The target is an HNH domain-containing protein, possibly just one domain of it.

Target sequence: MNEKECRERANEREAGYCALCGLYLPLTLHHRKKRSQGGKWDLTNCVMVCGHGTKGCHGWIENNPNAAEDKGFHVRPWQNPAETPLLYQGRQALLTEEGTVEHVS

Starting nanobody: QVQLVESGGGLVQAGGSLRLSCAASRRRVYMVDRAWFRQAPGKEREFVAKINADDGSTTYGDSVKGRFTISRDNAEYLVYLQMDSLKPEDTAVYYCAAQPIGVTITSPSDIDYWGQGTQVTVSS

Here is the predicted structure of the unmutated complex.
């Protein structure tokens, strides 16, 4: 899918609630795997989080790369985002290509 | 939406103690800093205490250090403010607040989430 479609569907999935903290706030798109490393515009890689730059959850993810990776908000170039769990609003989950959140244990 | 609800306010004599509670209406909140502010009549809202979502570290306003303790339960849905050695100048409406981790709580204008407030009155 293209960027516009991905943003629209990721916004629908999060519905105004940050994928990391769960608060209802203005959201910014975050790529779990960087585009320069093969990250795609798709619903397994893109998540909506609050803040921007150095602020909010977006800022925390950018300023804490190792901790963010441990929570699944950074994905290595050799990993598949569809197979890499994240702590979605505090619960471990997989993001699906269809735009759902499947909780795992 | 997320709502914060304070409880535990009331009337207490100087030297006494109260424990305030703050509940979040949504259970799916994570990595959220929690704080207490207060507002006395005719004064601006002032910072009282916060607890960091990541490491649990606490920060206190100078006027309450050593007398107040912020804490949270293991479910992270409740935050408490234990207030000991209360003084008449502690009389105020107490508000709980929430912000995503990575947002500096330095001014009331930077807070996105406020509770309705609970009155604490300390009689001399």
């Amino acid at each position: 899918m293209n960027e516009k479609e991905c943003r629209e569907r990721a916004n629908e999935r999060e519905a105004g609630y940050c994928a990391l903290c769960g608060l209802y706030l203005p959201l910014t798109l975050h790529h779990r795997k960087k585009r320069s490393q093969g990250g795609k515009w798709d619903l397994t890689n893109c998540v909506m989080v609050c803040g921007h730059g150095t602020k909010g959850c977006h800022g925390w993810i950018e300023n804490n790369p190792n901790a963010a990776e441990d929570k699944g908000f950074h994905v290595r170039p050799w990993q598949n985002p569809a197979e890499t769990p994240l702590l979605y609003q505090g619960r471990q989950a997989l993001l699906t290509e269809e735009g759902t959140v499947e909780h795992v244990s | 939406q997320v709502q914060l609800v304070e409880s535990g306010g009331g009337l207490v004599q100087a030297g006494g103690s109260l424990r305030l509670s703050c509940a979040a209406s949504r259970r799916r909140v994570y990595m959220v800093d929690r704080a207490w502010f207060r507002q006395a009549p005719g004064k601006e809202r002032e910072f009282v205490a916060k607890i960091n979502a990541d490491d649990g570290s606490t920060t206190y306003g100078d006027s309450v250090k050593g007398r107040f303790t912020i804490s949270r339960d293991n479910a992270e849905y409740l935050v408490y403010l234990q207030m000991d050695s209360l003084k008449p100048e502690d009389t105020a409406v107490y508000y709980c607040a929430a912000q995503p981790i990575g947002v500096t709580i330095t001014s009331p204008s930077d807070i996105d989430y406020w509770g309705q407030g609970t009155q604490v009155t300390v009689s001399s």

The target site centres on a loop running from Tyr17 to Leu25, together with Cys50, Gly56, Gln89 and the helical residues Trp60 and Lys71. Numbering is sequential along each chain, with no antibody scheme.

All structures and binding changes here are computed, not measured. Each variant mutates the best binder so far, called the reference, and is compared with it.

## Variant 1

Binder Val29 grazes target Leu23. Binder Tyr30 lies against target Leu20 and Leu87 and hydrogen-bonds to Cys21 and Lys71, while binder Tyr113 covers target Leu23 to Leu25. Would p.Val29Trp, p.Tyr30Asp and p.Tyr113Leu hurt the binder's grip?

Prediction: Yes, severely. No reliable binding pose emerges. Losing two well-connected aromatic rings is a plausible cause, though no mutation is isolated.

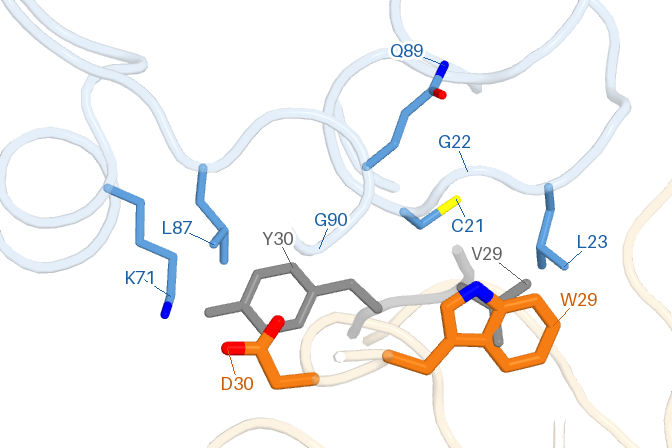
Mutations p.Tyr30Asp and p.Val29Trp, old side chains gray and new ones orange, with target Cys21, Leu23, Lys71 and Gln89 in blue. Here and below, any dashes link polar atoms that lie close in one sampled model; only those that persist from model to model count as bonds in the text.

## Variant 2

Binder Arg26 rests on target Tyr17 and hydrogen-bonds to Gln89 and the Gly22 backbone; binder Asp54 has no lasting contact. If p.Arg26Tyr and p.Asp54Pro were made, would the binder lose grip?

Prediction: Yes, its grip would loosen. Binder Tyr26 disengages, and Pro54 only brushes target Trp60. Binder Arg27 picks up target Tyr17 and Gln89, apparently without making up for the lost backbone bond and thinner packing elsewhere.

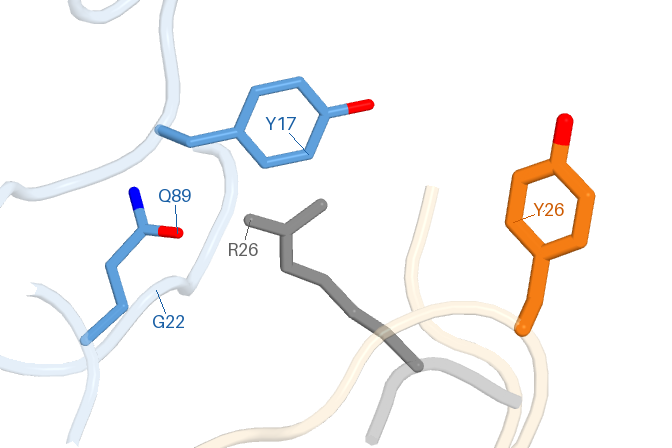
Mutation p.Arg26Tyr with target Tyr17, Gly22 and Gln89.

## Variant 3

Binder Arg28, in CDR1, hydrogen-bonds to target Gln89 and sits near the similarly positive Arg91. Would p.Arg28Lys help or hurt the interaction?

Prediction: Help, and this variant becomes the reference. Lys28 makes no persistent contact, and binder Arg27 replaces Arg26 against target Tyr17 and Gly22, also bonding to Gln89. The gain may come from relieved charge repulsion or from this rearrangement.

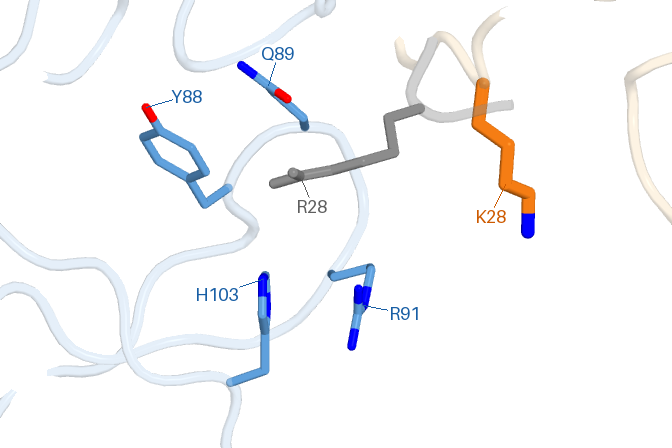
Mutation p.Arg28Lys with target Tyr88, Gln89 and Arg91.

## Variant 4

Binder Arg27 now holds target Tyr17, Gly22 and Gln89, and binder Val29 leans on target Leu23. Should p.Arg27Lys with p.Val29Pro be considered a downgrade?

Prediction: Yes, a downgrade. Lys27 merely skims target Gly22 and Gln89, and Pro29 loses contact. Lysine probably cannot reproduce arginine's branching hydrogen bonds, and proline may constrain CDR1 unfavorably.

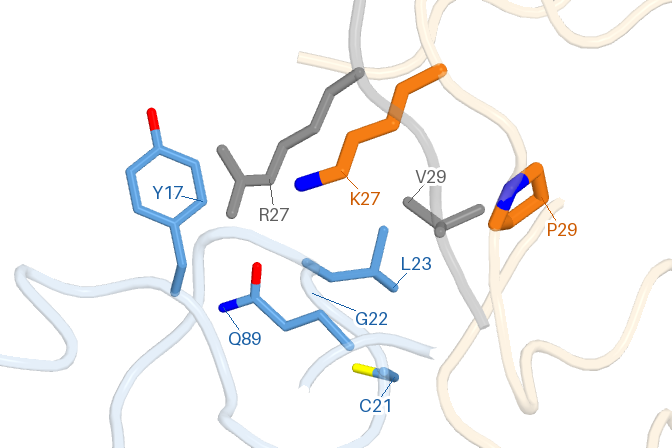
Mutations p.Arg27Lys and p.Val29Pro with target Tyr17, Gly22, Leu23 and Gln89.

## Variant 5

Binder Val29 and Asp112 touch target Leu23 and Leu25, respectively. Do p.Val29Lys and p.Asp112Phe improve, impair or maintain binding?

Prediction: They likely impair it greatly. Phe112 stays on target Leu25, but Lys29 ends up loosely beside target Gln89 and Gly90, and binder Arg27 loses its contacts. The pose appears to shift, at a cost that a new salt bridge from binder Asp54 to target Lys71 does not repay.

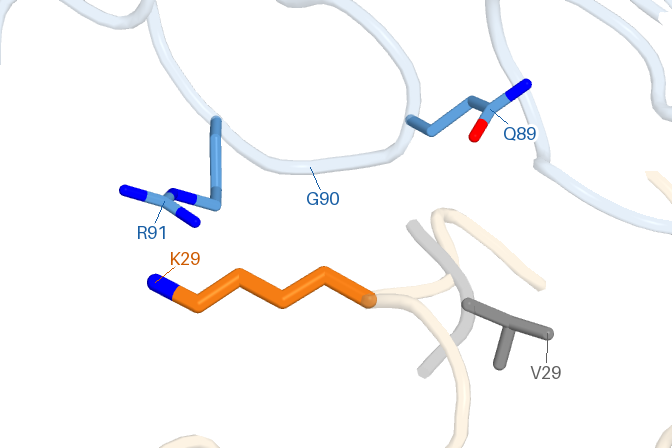
Mutation p.Val29Lys with target Gln89, Gly90 and Arg91, the old binder overlaid on the new pose.

## Variant 6

Mutation p.Val29Leu lengthens the binder side chain that rests on target Leu23. Should we worry that it wrecks binding?

Prediction: Yes, binding worsens sharply. Leu29 hardly reaches target Leu23, and binder Tyr30 loses its backbone hydrogen bond to target Cys21. This single change suggests that compact valine helps position the neighboring backbone.

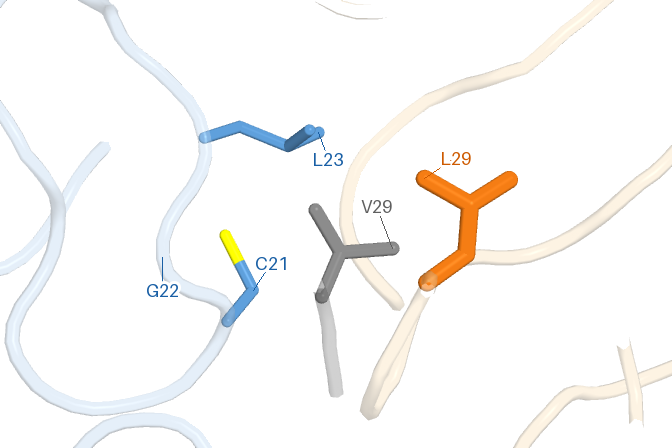
Mutation p.Val29Leu with target Cys21, Gly22 and Leu23.

## Variant 7

Binder Ile101, in CDR3, sits against target Trp60. Would p.Ile101Tyr hurt the binder's grip?

Prediction: Yes, it would weaken binding greatly. Tyr101 reaches target Leu20, Cys57, Trp60 and Lys71, but binder Tyr30 loses its hold on that same Leu20 and Lys71. The larger ring seems to gain contacts by crowding out an existing anchor.

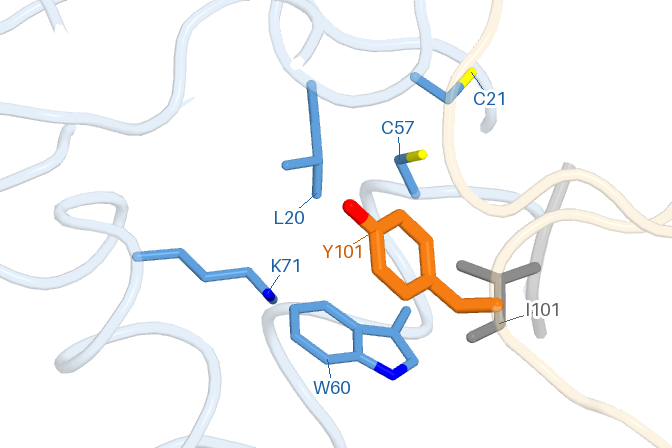
Mutation p.Ile101Tyr with target Leu20, Cys57, Trp60 and Lys71.

## Variant 8

Binder Arg27 engages target Tyr17, Gly22 and Gln89, while binder Asp112 meets target Leu25. With p.Arg27Lys and p.Asp112Ala, would the binder lose grip?

Prediction: Yes, its grip would loosen. Lys27 lets go, although binder Arg26 returns to target Tyr17 and Gly22. Ala112 scarcely meets target Leu25, and binder Val29 slips off target Leu23, so reduced packing may contribute.

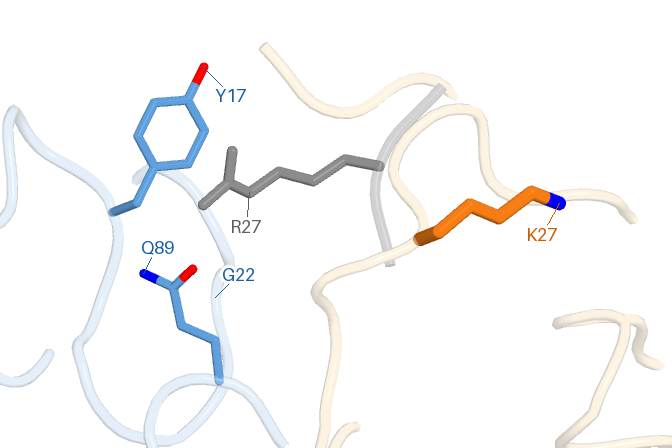
Mutation p.Arg27Lys with target Tyr17, Gly22 and Gln89.

## Variant 9

Binder Arg27 bonds to target Gly22 and Gln89, binder Val32 touches target Leu23, and binder Pro100 nestles among target Leu23, Leu25, Cys50 and Gly56. Would p.Arg27Thr, p.Val32Ile and p.Pro100Lys help or hurt?

Prediction: Hurt, badly. There is no trustworthy pose from which to read contacts. A long, charged lysine probably suits proline's largely nonpolar niche poorly, but the other mutations may share the blame.

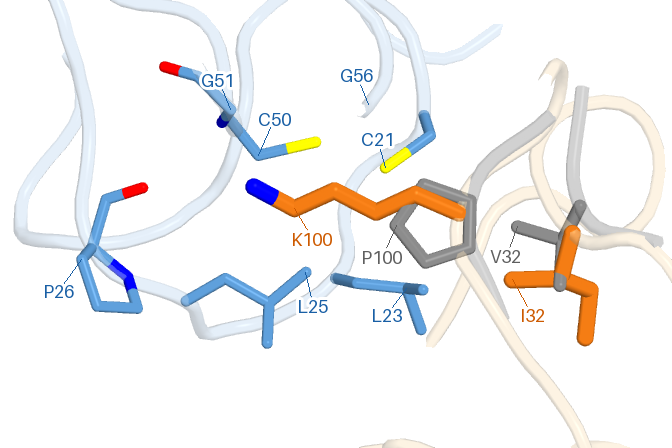
Mutations p.Pro100Lys and p.Val32Ile, overlaid on the earlier design's pose, with target Leu23, Leu25, Cys50 and Gly56.

## Variant 10

Mutation p.Ile101Leu swaps the binder residue on target Trp60 for its isomer. Should this count as a downgrade from the reference?

Prediction: Yes, a large one. Leu101 still lies against target Trp60, and the contacts do not explain the drop. Branching next to the backbone, which leucine lacks, may matter here.

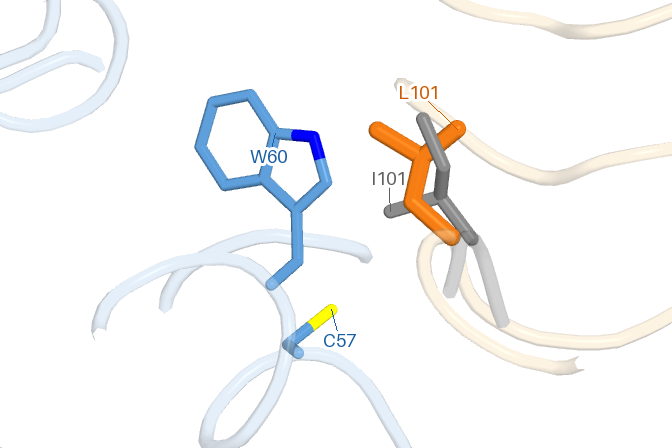
Mutation p.Ile101Leu with target Cys57 and Trp60.

## Variant 11

Binder Ile101 contacts target Trp60, whereas binder Val103 has no regular partner. Do p.Ile101Val and p.Val103Glu improve, impair or maintain binding?

Prediction: They likely improve it, and both enter the reference. Val101 keeps isoleucine's early branching and its contact with target Trp60, which binder Asp54 now also engages. Glu103 lies along target Lys55 and hydrogen-bonds to the Gly56 backbone. An acid plausibly suits that lysine-bearing loop, but neither mutation can take sole credit.

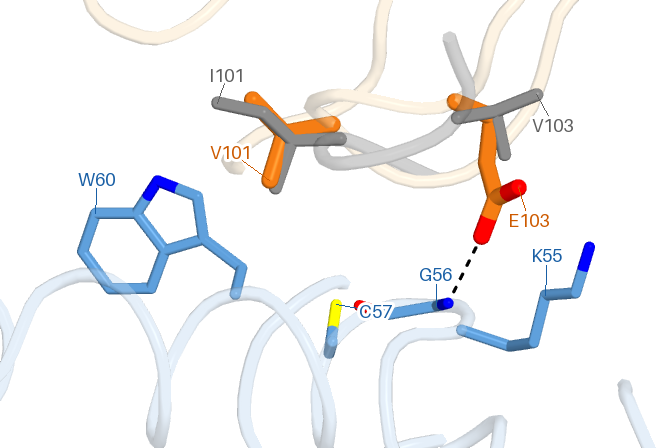
Mutations p.Ile101Val and p.Val103Glu with target Lys55, Gly56 and Trp60.

## Variant 12

In the binder, Gln99 brushes target Leu23, Thr104 has no stable contact, and Asp112 rests on target Leu25. Is there reason to fear p.Gln99Asn, p.Thr104Asp and p.Asp112Asn?

Prediction: No, they should enhance binding, and all three carry forward. Their own contacts are essentially unchanged, while binder Val2 settles onto target Leu23 and binder Glu103 onto target Gly56. The benefit may be indirect, and its source is unresolved.

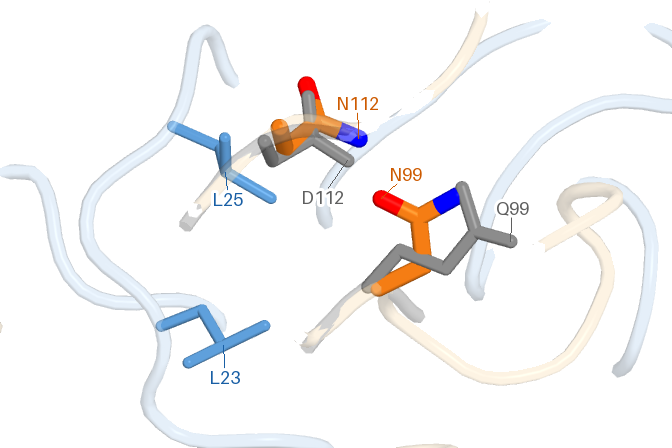
Mutations p.Asp112Asn and p.Gln99Asn with target Leu23 and Leu25.

## Variant 13

Binder Lys28 lightly touches target Cys21, Gly22 and Gln89; binder Pro100 fits against target Leu23, Leu25, Cys50 and Gly56. Would p.Lys28Asn and p.Pro100Met hurt the grip?

Prediction: Yes, greatly. Asn28 gains a hydrogen bond to target Gln89, but Met100 misses target Leu23, and binder Glu103 no longer presses on target Gly56. Flexible methionine may fail to hold the CDR3 shape that proline sets.

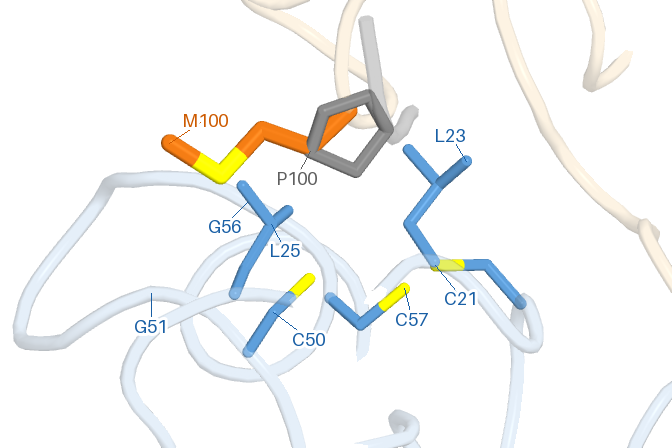
Mutation p.Pro100Met with target Leu23, Leu25, Cys50 and Gly56.

## Variant 14

Binder Met31 contacts target Leu20, Trp60 and Lys71, while binder Pro100 and Tyr113 both cover target Leu23 and Leu25. If p.Met31Phe, p.Pro100Ser and p.Tyr113Met were made, would the binder lose grip?

Prediction: Yes, a great deal. Phe31 keeps the same partners, but Ser100 and Met113 make only glancing contacts, and tyrosine's hydrogen bond to the target Tyr24 backbone disappears. Uncovering the two target leucines is a likely cost.

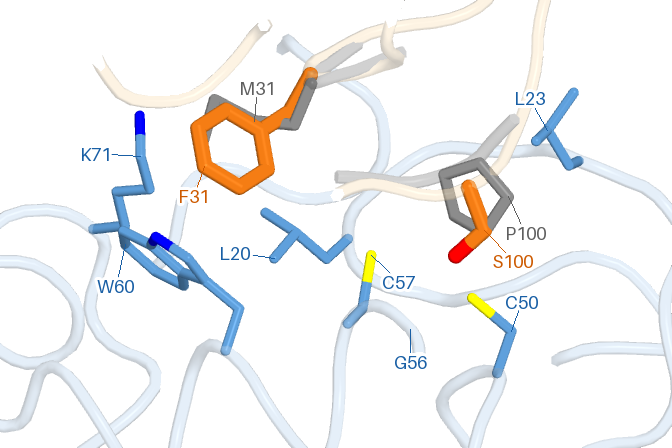
Mutations p.Pro100Ser and p.Met31Phe with target Leu20, Leu23, Cys50 and Trp60.

## Variant 15

In the current reference, binder Arg26 is again the residue holding target Tyr17, Gly22 and Gln89. Would p.Arg26Lys help or hurt?

Prediction: Neither, really, so the reference stands. Lys26 keeps no firm contact, which leaves the tolerance unexplained. Binder Arg27 might compensate, as it occupies this patch in earlier designs, but no such takeover is seen here.

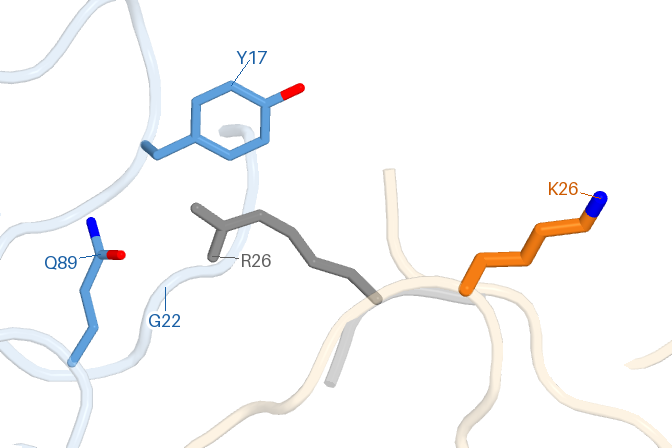
Mutation p.Arg26Lys with target Tyr17, Gly22 and Gln89.

## Variant 16

Binder Val29 skims target Cys21 to Leu23, binder Asn99 grazes target Leu23, and binder Val101 rests on target Trp60. Should p.Val29Ile, p.Asn99His and p.Val101Asn be considered a downgrade?

Prediction: Yes, a downgrade. Ile29 and His99 remain marginal contacts, Asn101 trades packing for a hydrogen bond to target Trp60, and binder Met31 loses target Leu20. The tryptophan may prefer a nonpolar neighbor here, though the three effects cannot be separated.

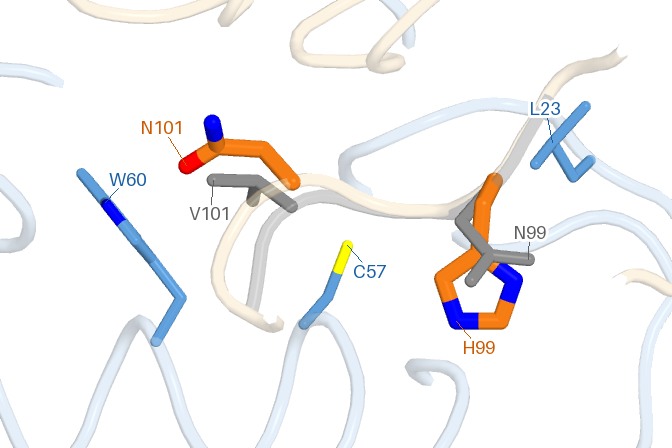
Mutations p.Val101Asn and p.Asn99His with target Leu23 and Trp60.

## What the target wants

The best design is variant 12, with a confidently modelled interface and far better predicted binding than the start. It carries p.Arg28Lys, p.Gln99Asn, p.Ile101Val, p.Val103Glu, p.Thr104Asp and p.Asp112Asn.

Final sequence: QVQLVESGGGLVQAGGSLRLSCAASRRKVYMVDRAWFRQAPGKEREFVAKINADDGSTTYGDSVKGRFTISRDNAEYLVYLQMDSLKPEDTAVYYCAANPVGEDITSPSDINYWGQGTQVTVSS

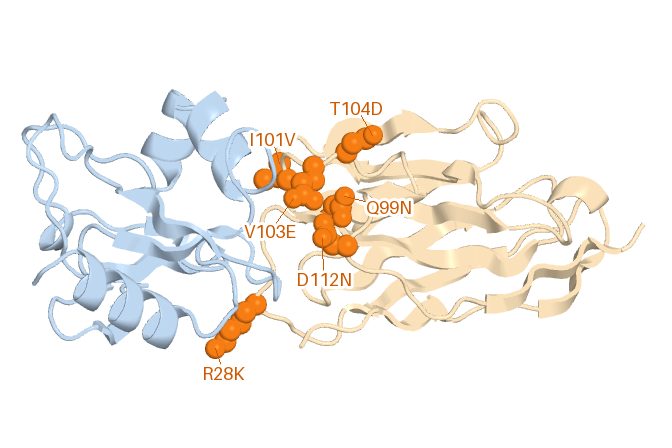
The final complex, target pale blue and binder pale orange, with side chains that differ from the start as orange spheres.

The predictions favor close, nonpolar cover over the target's Leu20, Leu23, Leu25 and Trp60, edged with hydrogen bonds. In the binder's CDR1, that means Tyr30 for both packing and bonding, hydrophobic Met31 and Val32, and compact Val29. An arginine at binder position 26 or 27 serves the target's Tyr17, Gly22 and Gln89, while lysine is preferred to arginine at binder position 28.

In CDR3, they favor rigid Pro100 and aromatic Tyr113 over the target leucines, with valine or isoleucine at 101. Binder Glu103 beside target Gly56 and binder Asn112 on target Leu25 are supported only in combination with other mutations.

They argue against replacing binder Val29 or Pro100, or putting leucine or a bulky ring at 101. Even conservative swaps can be costly, and new contacts offer little if they displace established ones.